Shaping a minibinder for protein-L-isoaspartate O-methyltransferase

The starting design is an 85-residue minibinder that lays two helices against a protein-L-isoaspartate O-methyltransferase from Bacteroidota. Nothing here is measured in a lab: every structure and every effect on binding is a model's prediction.

Target sequence: MKKGDKVLEIGTGSGYQTCILMELGADVYTIERQESLYNRTIQVLPYMGYNPKFFLGDGSKGIPGNAPYDKIIVTAGAPFVPEIMLKQLKIGGVFVIPVGDEKAQKMVTILRVGENDFERIELDTFRFVPLVGDQAW

Starting binder: MRRRRRRRRFSSSDDDDDDDDEYSLSELLSRMRRVMKRMKRYFRALANDGDGDGDGDDDDEEYLRYLMMNRKEEDRMLFDLVFPP

Here is the predicted structure of the unmutated complex.
Amino acid sequence: MKKGDKVLEIGTGSGYQTCILMELGADVYTIERQESLYNRTIQVLPYMGYNPKFFLGDGSKGIPGNAPYDKIIVTAGAPFVPEIMLKQLKIGGVFVIPVGDEKAQKMVTILRVGENDFERIELDTFRFVPLVGDQAW
Amino acid sequence: MRRRRRRRRFSSSDDDDDDDDEYSLSELLSRMRRVMKRMKRYFRALANDGDGDGDGDDDDEEYLRYLMMNRKEEDRMLFDLVFPP
Repeated sequence: MKKGDKVLEIGTGSGYQTCILMELGADVYTIERQESLYNRTIQVLPYMGYNPKFFLGDGSKGIPGNAPYDKIIVTAGAPFVPEIMLKQLKIGGVFVIPVGDEKAQKMVTILRVGENDFERIELDTFRFVPLVGDQAW
Repeated sequence: MRRRRRRRRFSSSDDDDDDDDEYSLSELLSRMRRVMKRMKRYFRALANDGDGDGDGDDDDEEYLRYLMMNRKEEDRMLFDLVFPP
């Protein structure tokens, strides 16, 4: 990761990861589906001096208007790796997502090594609480 | 003054890695600790400035729950994002 990396974060949540990414010098685009969390986080982070680009809405399709991204991180469990988001990743970029159901998830890291070429690495069982009540996100 | 000289063991690795990554593991961990400390301080300050009913704000408790929920997993994801395999 380098200063100035363009990072898409799906699931702003509390803004904890957002702040760490900002501390590392990233240009952060972050989207939250739950309006109550969004409304709180857009107050908390700027008060602490962090001003990422906040979005309210469904992040399951990424944010194509600001693509491509150097890094994408999904902080909510997903049933599969969404290909539409992979296409928003730069060549040489990194994508991190927990994939599976509520009881058994694997952390999946994907490297985009070419225009249509991806390397997928799966790690041990991983448990992430869904941020959205819908089955997909 | 005696300067501590880093030899090729650290210098070559640090210099090359610093240009490519900008960050060491120790720096990432330091940033994680700083952010968590600042967020906890912020919410403790709000609890002290509340109306004093002792329950605190329900929204603040839920927010703190999101902050602490999945913390270990989120730290692992950040590690892989910053230091990809």

The binder's first helix covers the target's Tyr16, Ile20 and Met48 and pairs arginines with its Glu23. The second runs from the target's Arg40, past Ser14, to a nonpolar patch around Ile73 and Val96. Each round makes substitutions in the binder, working from the best design so far.

1. Does V35I+R38N+L81A disrupt association with the target? Binder Val35 rests on target Tyr16, Cys19 and Ile20, Arg38 forms a salt bridge with target Glu23, and Leu81 sits against target Lys71, Ile73 and Val96. Yes, predicted association is severely disrupted. No reliable pose emerges. Losing both a charge pair and nonpolar bulk could explain this, but the effects cannot be separated.

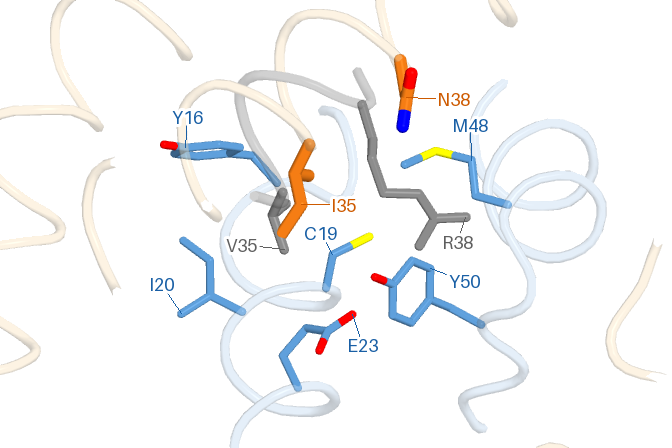
V35I and R38N, with old side chains in gray, new ones in orange, and target residues including Tyr16, Ile20 and Glu23 in blue. Only one of the repeated predictions is pictured each time, with dashes for its possible hydrogen bonds; the text counts only contacts that most of the models share.

2. Does E73D make a better or a worse binder? Glu73, in the binder's second helix, lies along the target loop at Phe126, Arg127 and Phe128. A worse one, the model predicts. Aspartate reaches only Phe128, and neighboring binder residues let go of target Val129 and Leu131. The charge is unchanged, so shorter reach or aspartate's poorer fit in helices may be responsible.

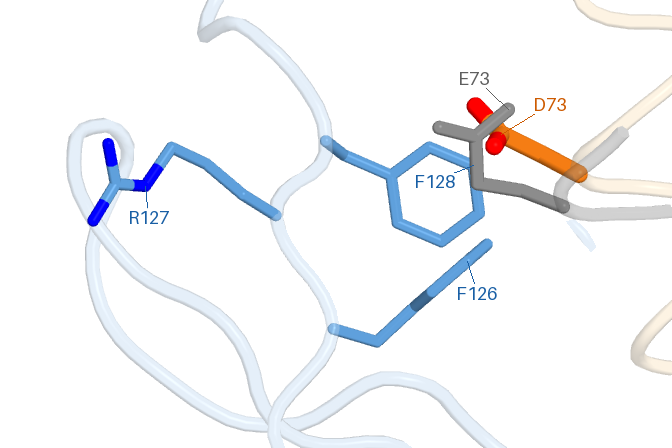
E73D beside target Phe126, Arg127 and Phe128.

3. How is binding affected by D59Q+E73K+M77F? Along the second helix, Asp59 pairs with target Arg40, Glu73 meets the target's Phe126 loop, and Met77 nestles among target residues including Ile73, Val96, Phe126 and Phe128. Negatively, by prediction. The glutamine and lysine hardly reach the target, while the phenylalanine keeps Ile73 but loses Val96, Phe126 and Phe128. A weaker hold on that loop may contribute.

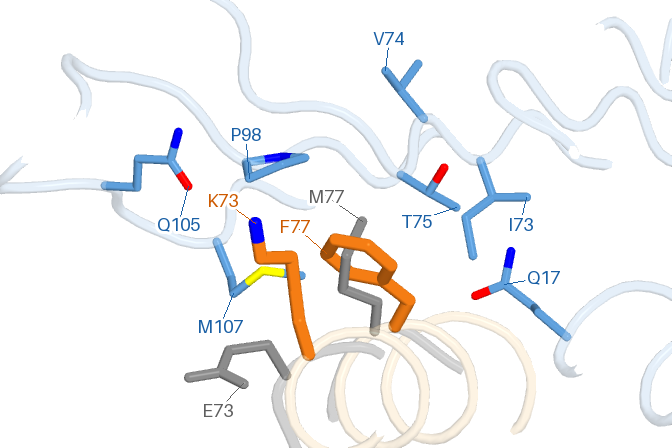
M77F and E73K near target Ile73, Thr75, Pro98 and Met107.

4. What impact does D20S+E22F+Y63R have on binding strength? The binder's Asp20 and Glu22 only graze the target's N-terminus, whereas Tyr63 hydrogen-bonds to the backbone of target Ser14 and leans on its Arg40 and Val44. Predicted strength decreases. The two loop positions stay peripheral, and the new arginine finds no lasting partner. It plausibly suffers from lacking the ring and bringing positive charge near target Arg40.

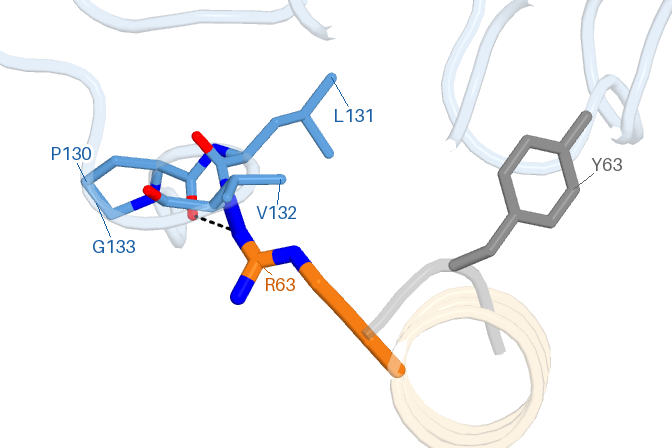
Y63R with target Pro130, Leu131 and Val132, the old binder overlaid on the new pose.

5. Does R71A disrupt association? Arg71, midway along the binder's second helix, rests against target Tyr16. No, association is predicted to improve, and R71A is carried forward. Alanine still touches Tyr16, binder Asp75 now settles against that ring, and binder Phe83 gains a backbone hydrogen bond to target Arg127. Trimming the side chain probably relieves crowding. The target's Val129 and Leu131 slip away here too, so their loss alone is unlikely to explain round 2.

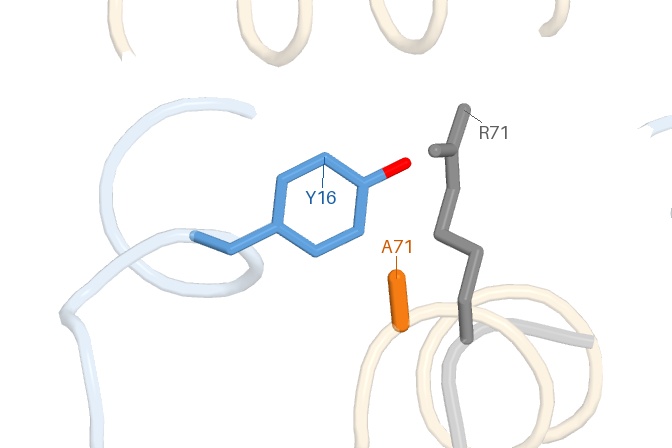
R71A next to target Tyr16.

6. Is the binder better or worse with L67V+K72Q+E74K? In the best design so far, Leu67 touches target Ser14 and Tyr16, Lys72 has no regular partner, and Glu74 meets target Tyr16 and Gln17. Much worse, in the model. Valine keeps only Ser14, glutamine stays unengaged, and the new lysine turns to target Thr75. Uncovering Tyr16 is a likely cost, as is the loss of binder Phe83's hydrogen bond.

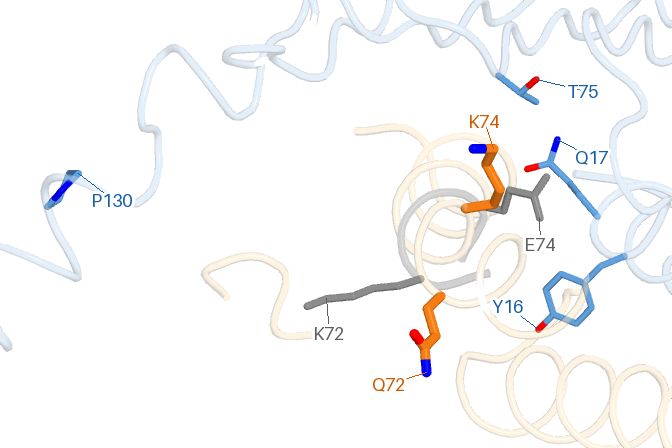
E74K and K72Q with target Tyr16, Gln17, Thr75 and Pro130.

7. How does binding respond to L81N? Leu81, near the end of the second helix, presses on the target's strands at Lys71, Ile73 and Val96. Very negatively, the prediction says. The binder can no longer be placed with confidence. This lone substitution suggests that the patch needs a nonpolar partner, since a buried amide would give up water for little in return.

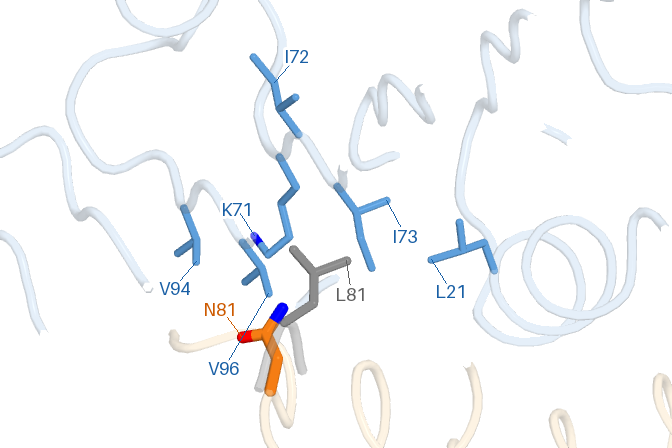
L81N overlaid on the earlier design's pose, near target Lys71, Ile73 and Val96.

8. What does M39V do to binding strength? Met39 extends from the binder's first helix to target Tyr16 and Met48. Computed strength falls sharply. There is no trustworthy pose to inspect, but valine is probably too short to span the gap, and its branching near the backbone is less suited to a helix.

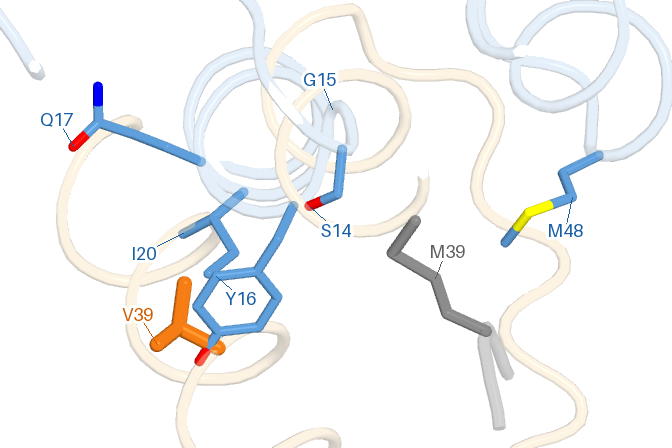
M39V overlaid on the earlier design's pose, near target Tyr16, Ile20 and Met48.

9. Does V82I disturb association? Val82 closes the binder's second helix and touches target Met1. No, predicted association is essentially unaffected, and valine stays. Isoleucine keeps Met1 and also reaches target Leu24, but extra contact at this edge seems to add little.

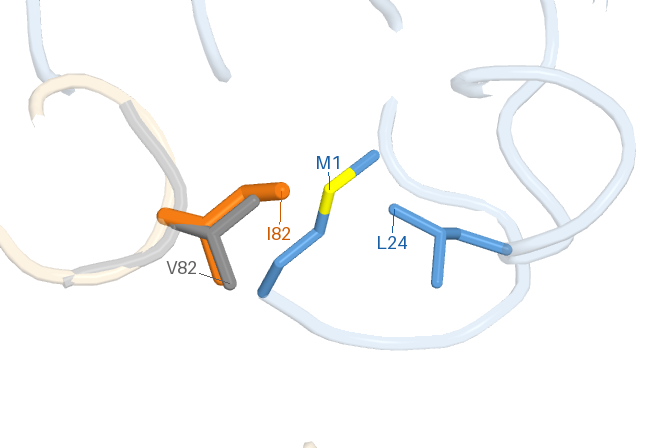
V82I beside target Met1 and Leu24.

10. Does L29R+D59E+L81W give a better or a worse binder? Binder Leu29 and Asp59 currently make no lasting contact, while Leu81 occupies the target's Ile73 patch. A far worse one is predicted. The arginine and glutamate remain unengaged. Tryptophan spreads to target Met1, Val7 and Leu21, but binder Met77 loses target Val96. The large ring may displace its neighbors even as it touches more of the target.

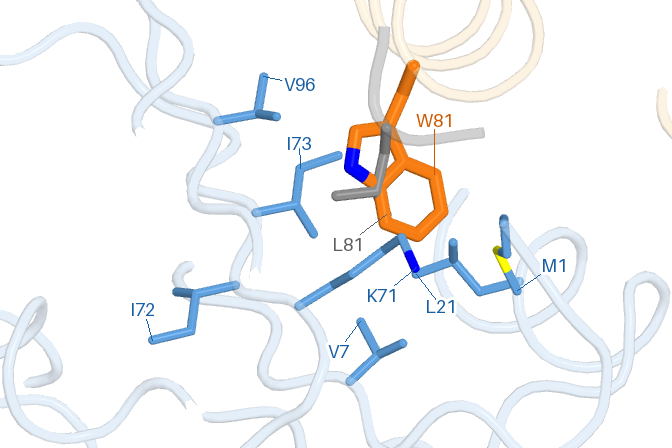
L81W among target Met1, Val7, Leu21, Ile73 and Val96.

11. How is binding affected by M39F+D60A+L67F? Binder Met39 touches target Tyr16 and Met48, Asp60 only brushes target Arg40, and Leu67 lies on target Ser14 and Tyr16. Positively, according to the model, and all three are carried forward. Both phenylalanines keep the old contacts, with Phe39 adding target Ser14, Gly15 and Cys19, and Phe67 adding target Trp137. Binder Met36 and Lys40 also reach Trp137. The rings plausibly fill space around Tyr16, though no single substitution can be credited.

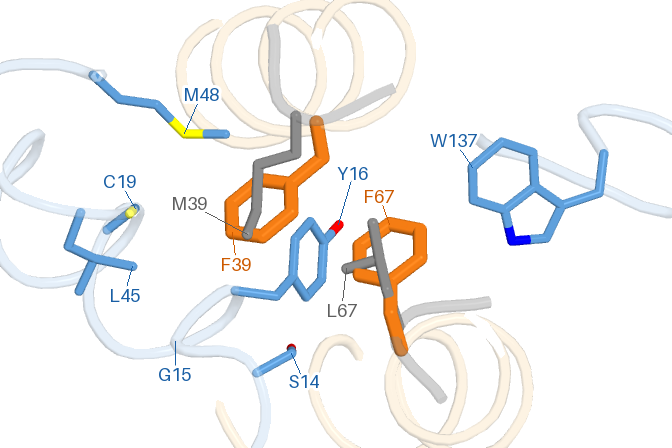
M39F and L67F with target Ser14, Tyr16, Cys19, Met48 and Trp137.

12. What is the impact of R7L on binding strength? Arg7 lies in the binder's opening loop, with no lasting hold on the target. Predicted strength is about the same, so arginine stays. Leucine finds no partner either, which probably explains why removing the charge matters so little.

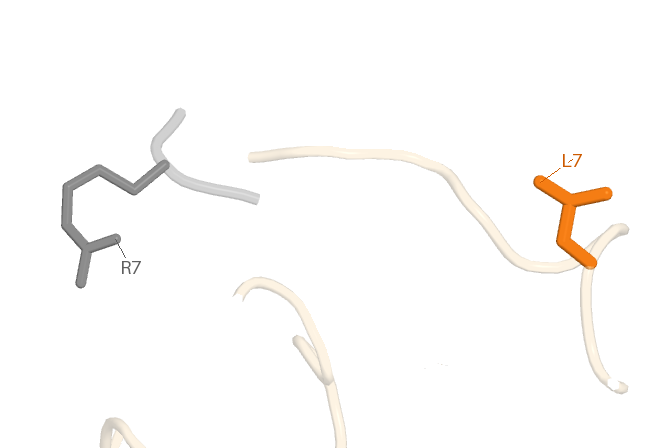
R7L with the old binder overlaid on the new pose and no target residue close enough to draw.

13. Does R33Y+R38T+K40I disrupt association? On the first helix, Arg33 touches target Leu131 and Lys40 touches target Trp137. Binder Arg38 pairs with target Glu23 and hydrogen-bonds to the target's Tyr50 and Met48 backbone. Yes, modelled association suffers badly. Threonine merely rests on Met48, and the tyrosine and isoleucine disengage. Losing Arg38's polar network is a likely cause, consistent with round 1, although neither round isolates it.

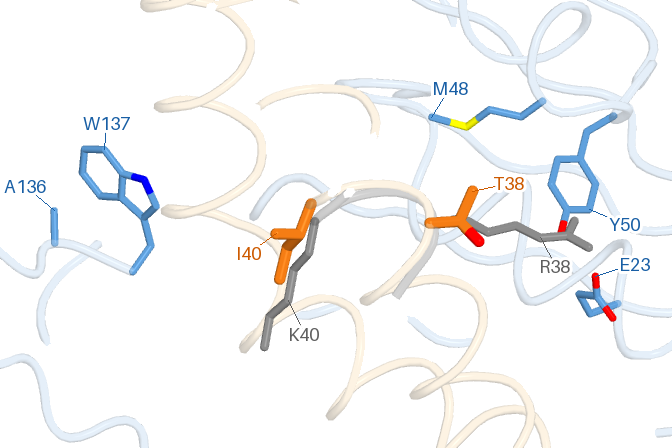
R38T and K40I with target Glu23, Met48, Tyr50 and Trp137.

14. Does M32I make the binder better or worse? Met32, in the first helix, spans target Ile20 and Phe128. Neither: predicted binding stays comparable, and methionine is kept. Isoleucine holds only Ile20, and binder Met36 and Lys40 release target Trp137. These outer contacts may be dispensable, or offset by binder Glu74 returning to target Tyr16.

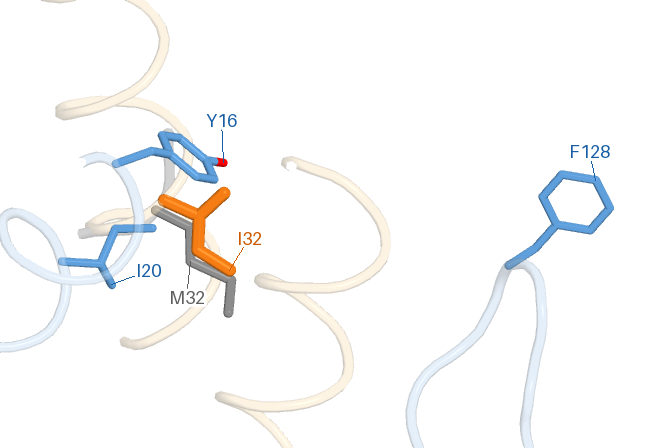
M32I near target Tyr16, Ile20 and Phe128.

15. How does binding fare with E73L+P84I+P85V? Binder Glu73 now only skims target Pro98 and Met107. In the binder's tail, Pro84 sits on target Val94, and Pro85 on target Thr109, Ile121 and Arg127. Very poorly, by prediction. Leucine finds no stable contact, isoleucine shifts to Thr109, and valine scarcely reaches target Leu111. The rigid prolines may have been keeping the tail seated on the strands.

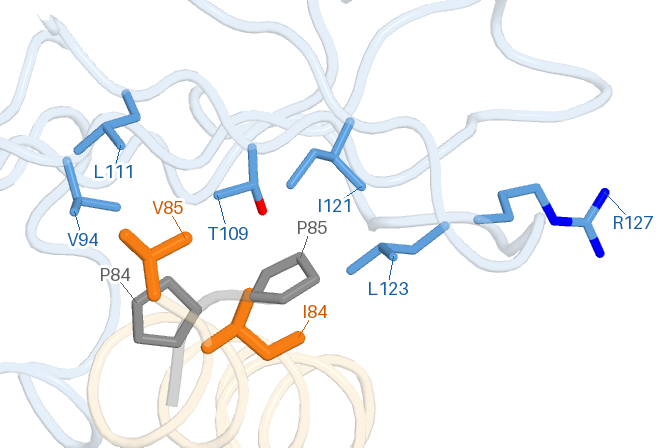
P84I and P85V with target Val94, Thr109, Leu111, Ile121 and Arg127.

16. What happens to binding strength with L29F+F79Y+L81Y? Binder Leu29 now touches target Phe128 and Leu131, Phe79 touches target Arg127 and Phe128, and Leu81 fills the target's Ile73 patch. Expected strength drops steeply. The new Phe29 and Tyr79 both lose their hold. Tyr81 hydrogen-bonds to the backbone of target Val74, but this apparently cannot make up for the packing lost around target Phe128.

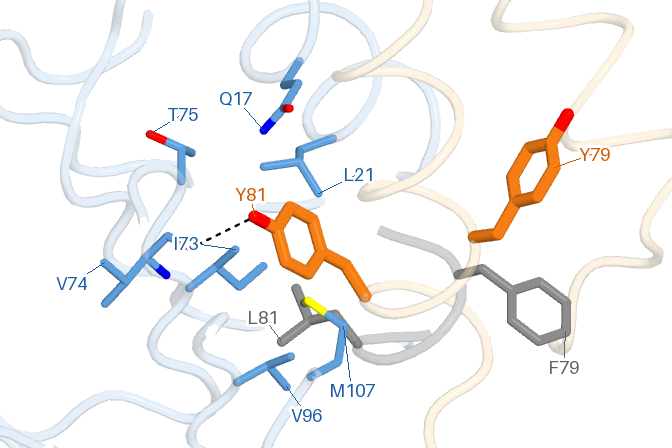
L81Y and F79Y with target Ile73, Val74, Val96 and Met107.

17. Does Y23L+E74Y+R76V disrupt association? The binder's loop residue Tyr23 covers target Met1, Lys2 and Leu24 and hydrogen-bonds to the Leu24 backbone. Binder Glu74 meets target Gln17, and Arg76 meets target Phe126. Yes, predicted association weakens. Leucine retains only packing against Leu24, the new tyrosine adds target Thr75, and valine moves to target Met107. Losing Tyr23's ring and hydroxyl may outweigh the gains.

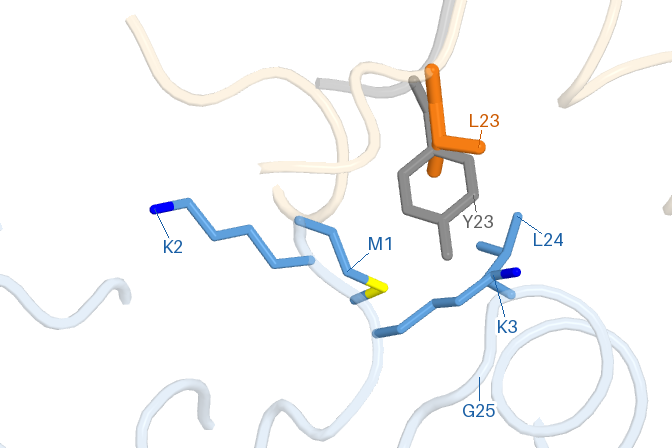
Y23L beside target Met1, Lys2 and Leu24.

The best design overall comes from round 11 and carries M39F+D60A+L67F+R71A. It is predicted to bind far better than the start, with a confidently modelled interface.

Final binder: MRRRRRRRRFSSSDDDDDDDDEYSLSELLSRMRRVMKRFKRYFRALANDGDGDGDGDDDAEEYLRYFMMNAKEEDRMLFDLVFPP

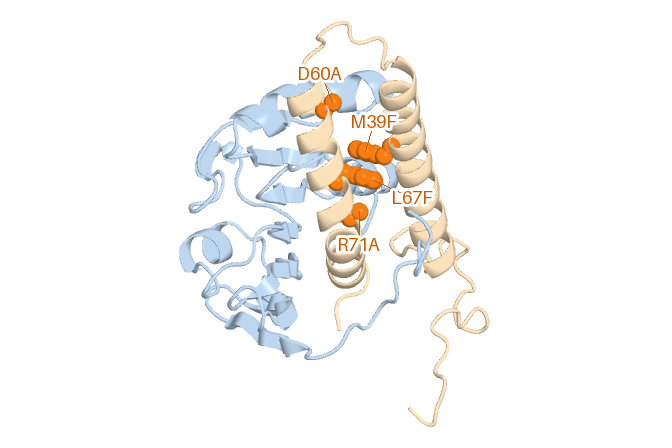
The whole final complex, with the target in pale blue, the binder in pale orange, and the side chains of M39F+D60A+L67F+R71A as orange spheres.

The predictions favor close nonpolar packing around the target's Tyr16, with phenylalanines at binder positions 39 and 67 and a small alanine at 71. Only the alanine's benefit is shown on its own, since the rings arrive together with D60A. Against the target's Ile73 and Val96, they favor keeping the binder's flexible Met77 and medium-sized Leu81. Every variant that replaces this leucine fares far worse, though only asparagine is tried alone.

Around that core, rounds with several substitutions support keeping binder Arg38 for its salt bridge to target Glu23, Tyr23 and Tyr63 for their hydrogen bonds to the target backbone, Leu29 and Phe79 against target Phe128, and the prolines in the tail. The clearest things to avoid in the binder are a polar side chain at 81, a short branched one at 39 and, less severely, aspartate at 73. Added bulk is not rewarded everywhere: the predictions appear to favor it where it fills open space and leaves the existing anchors in place.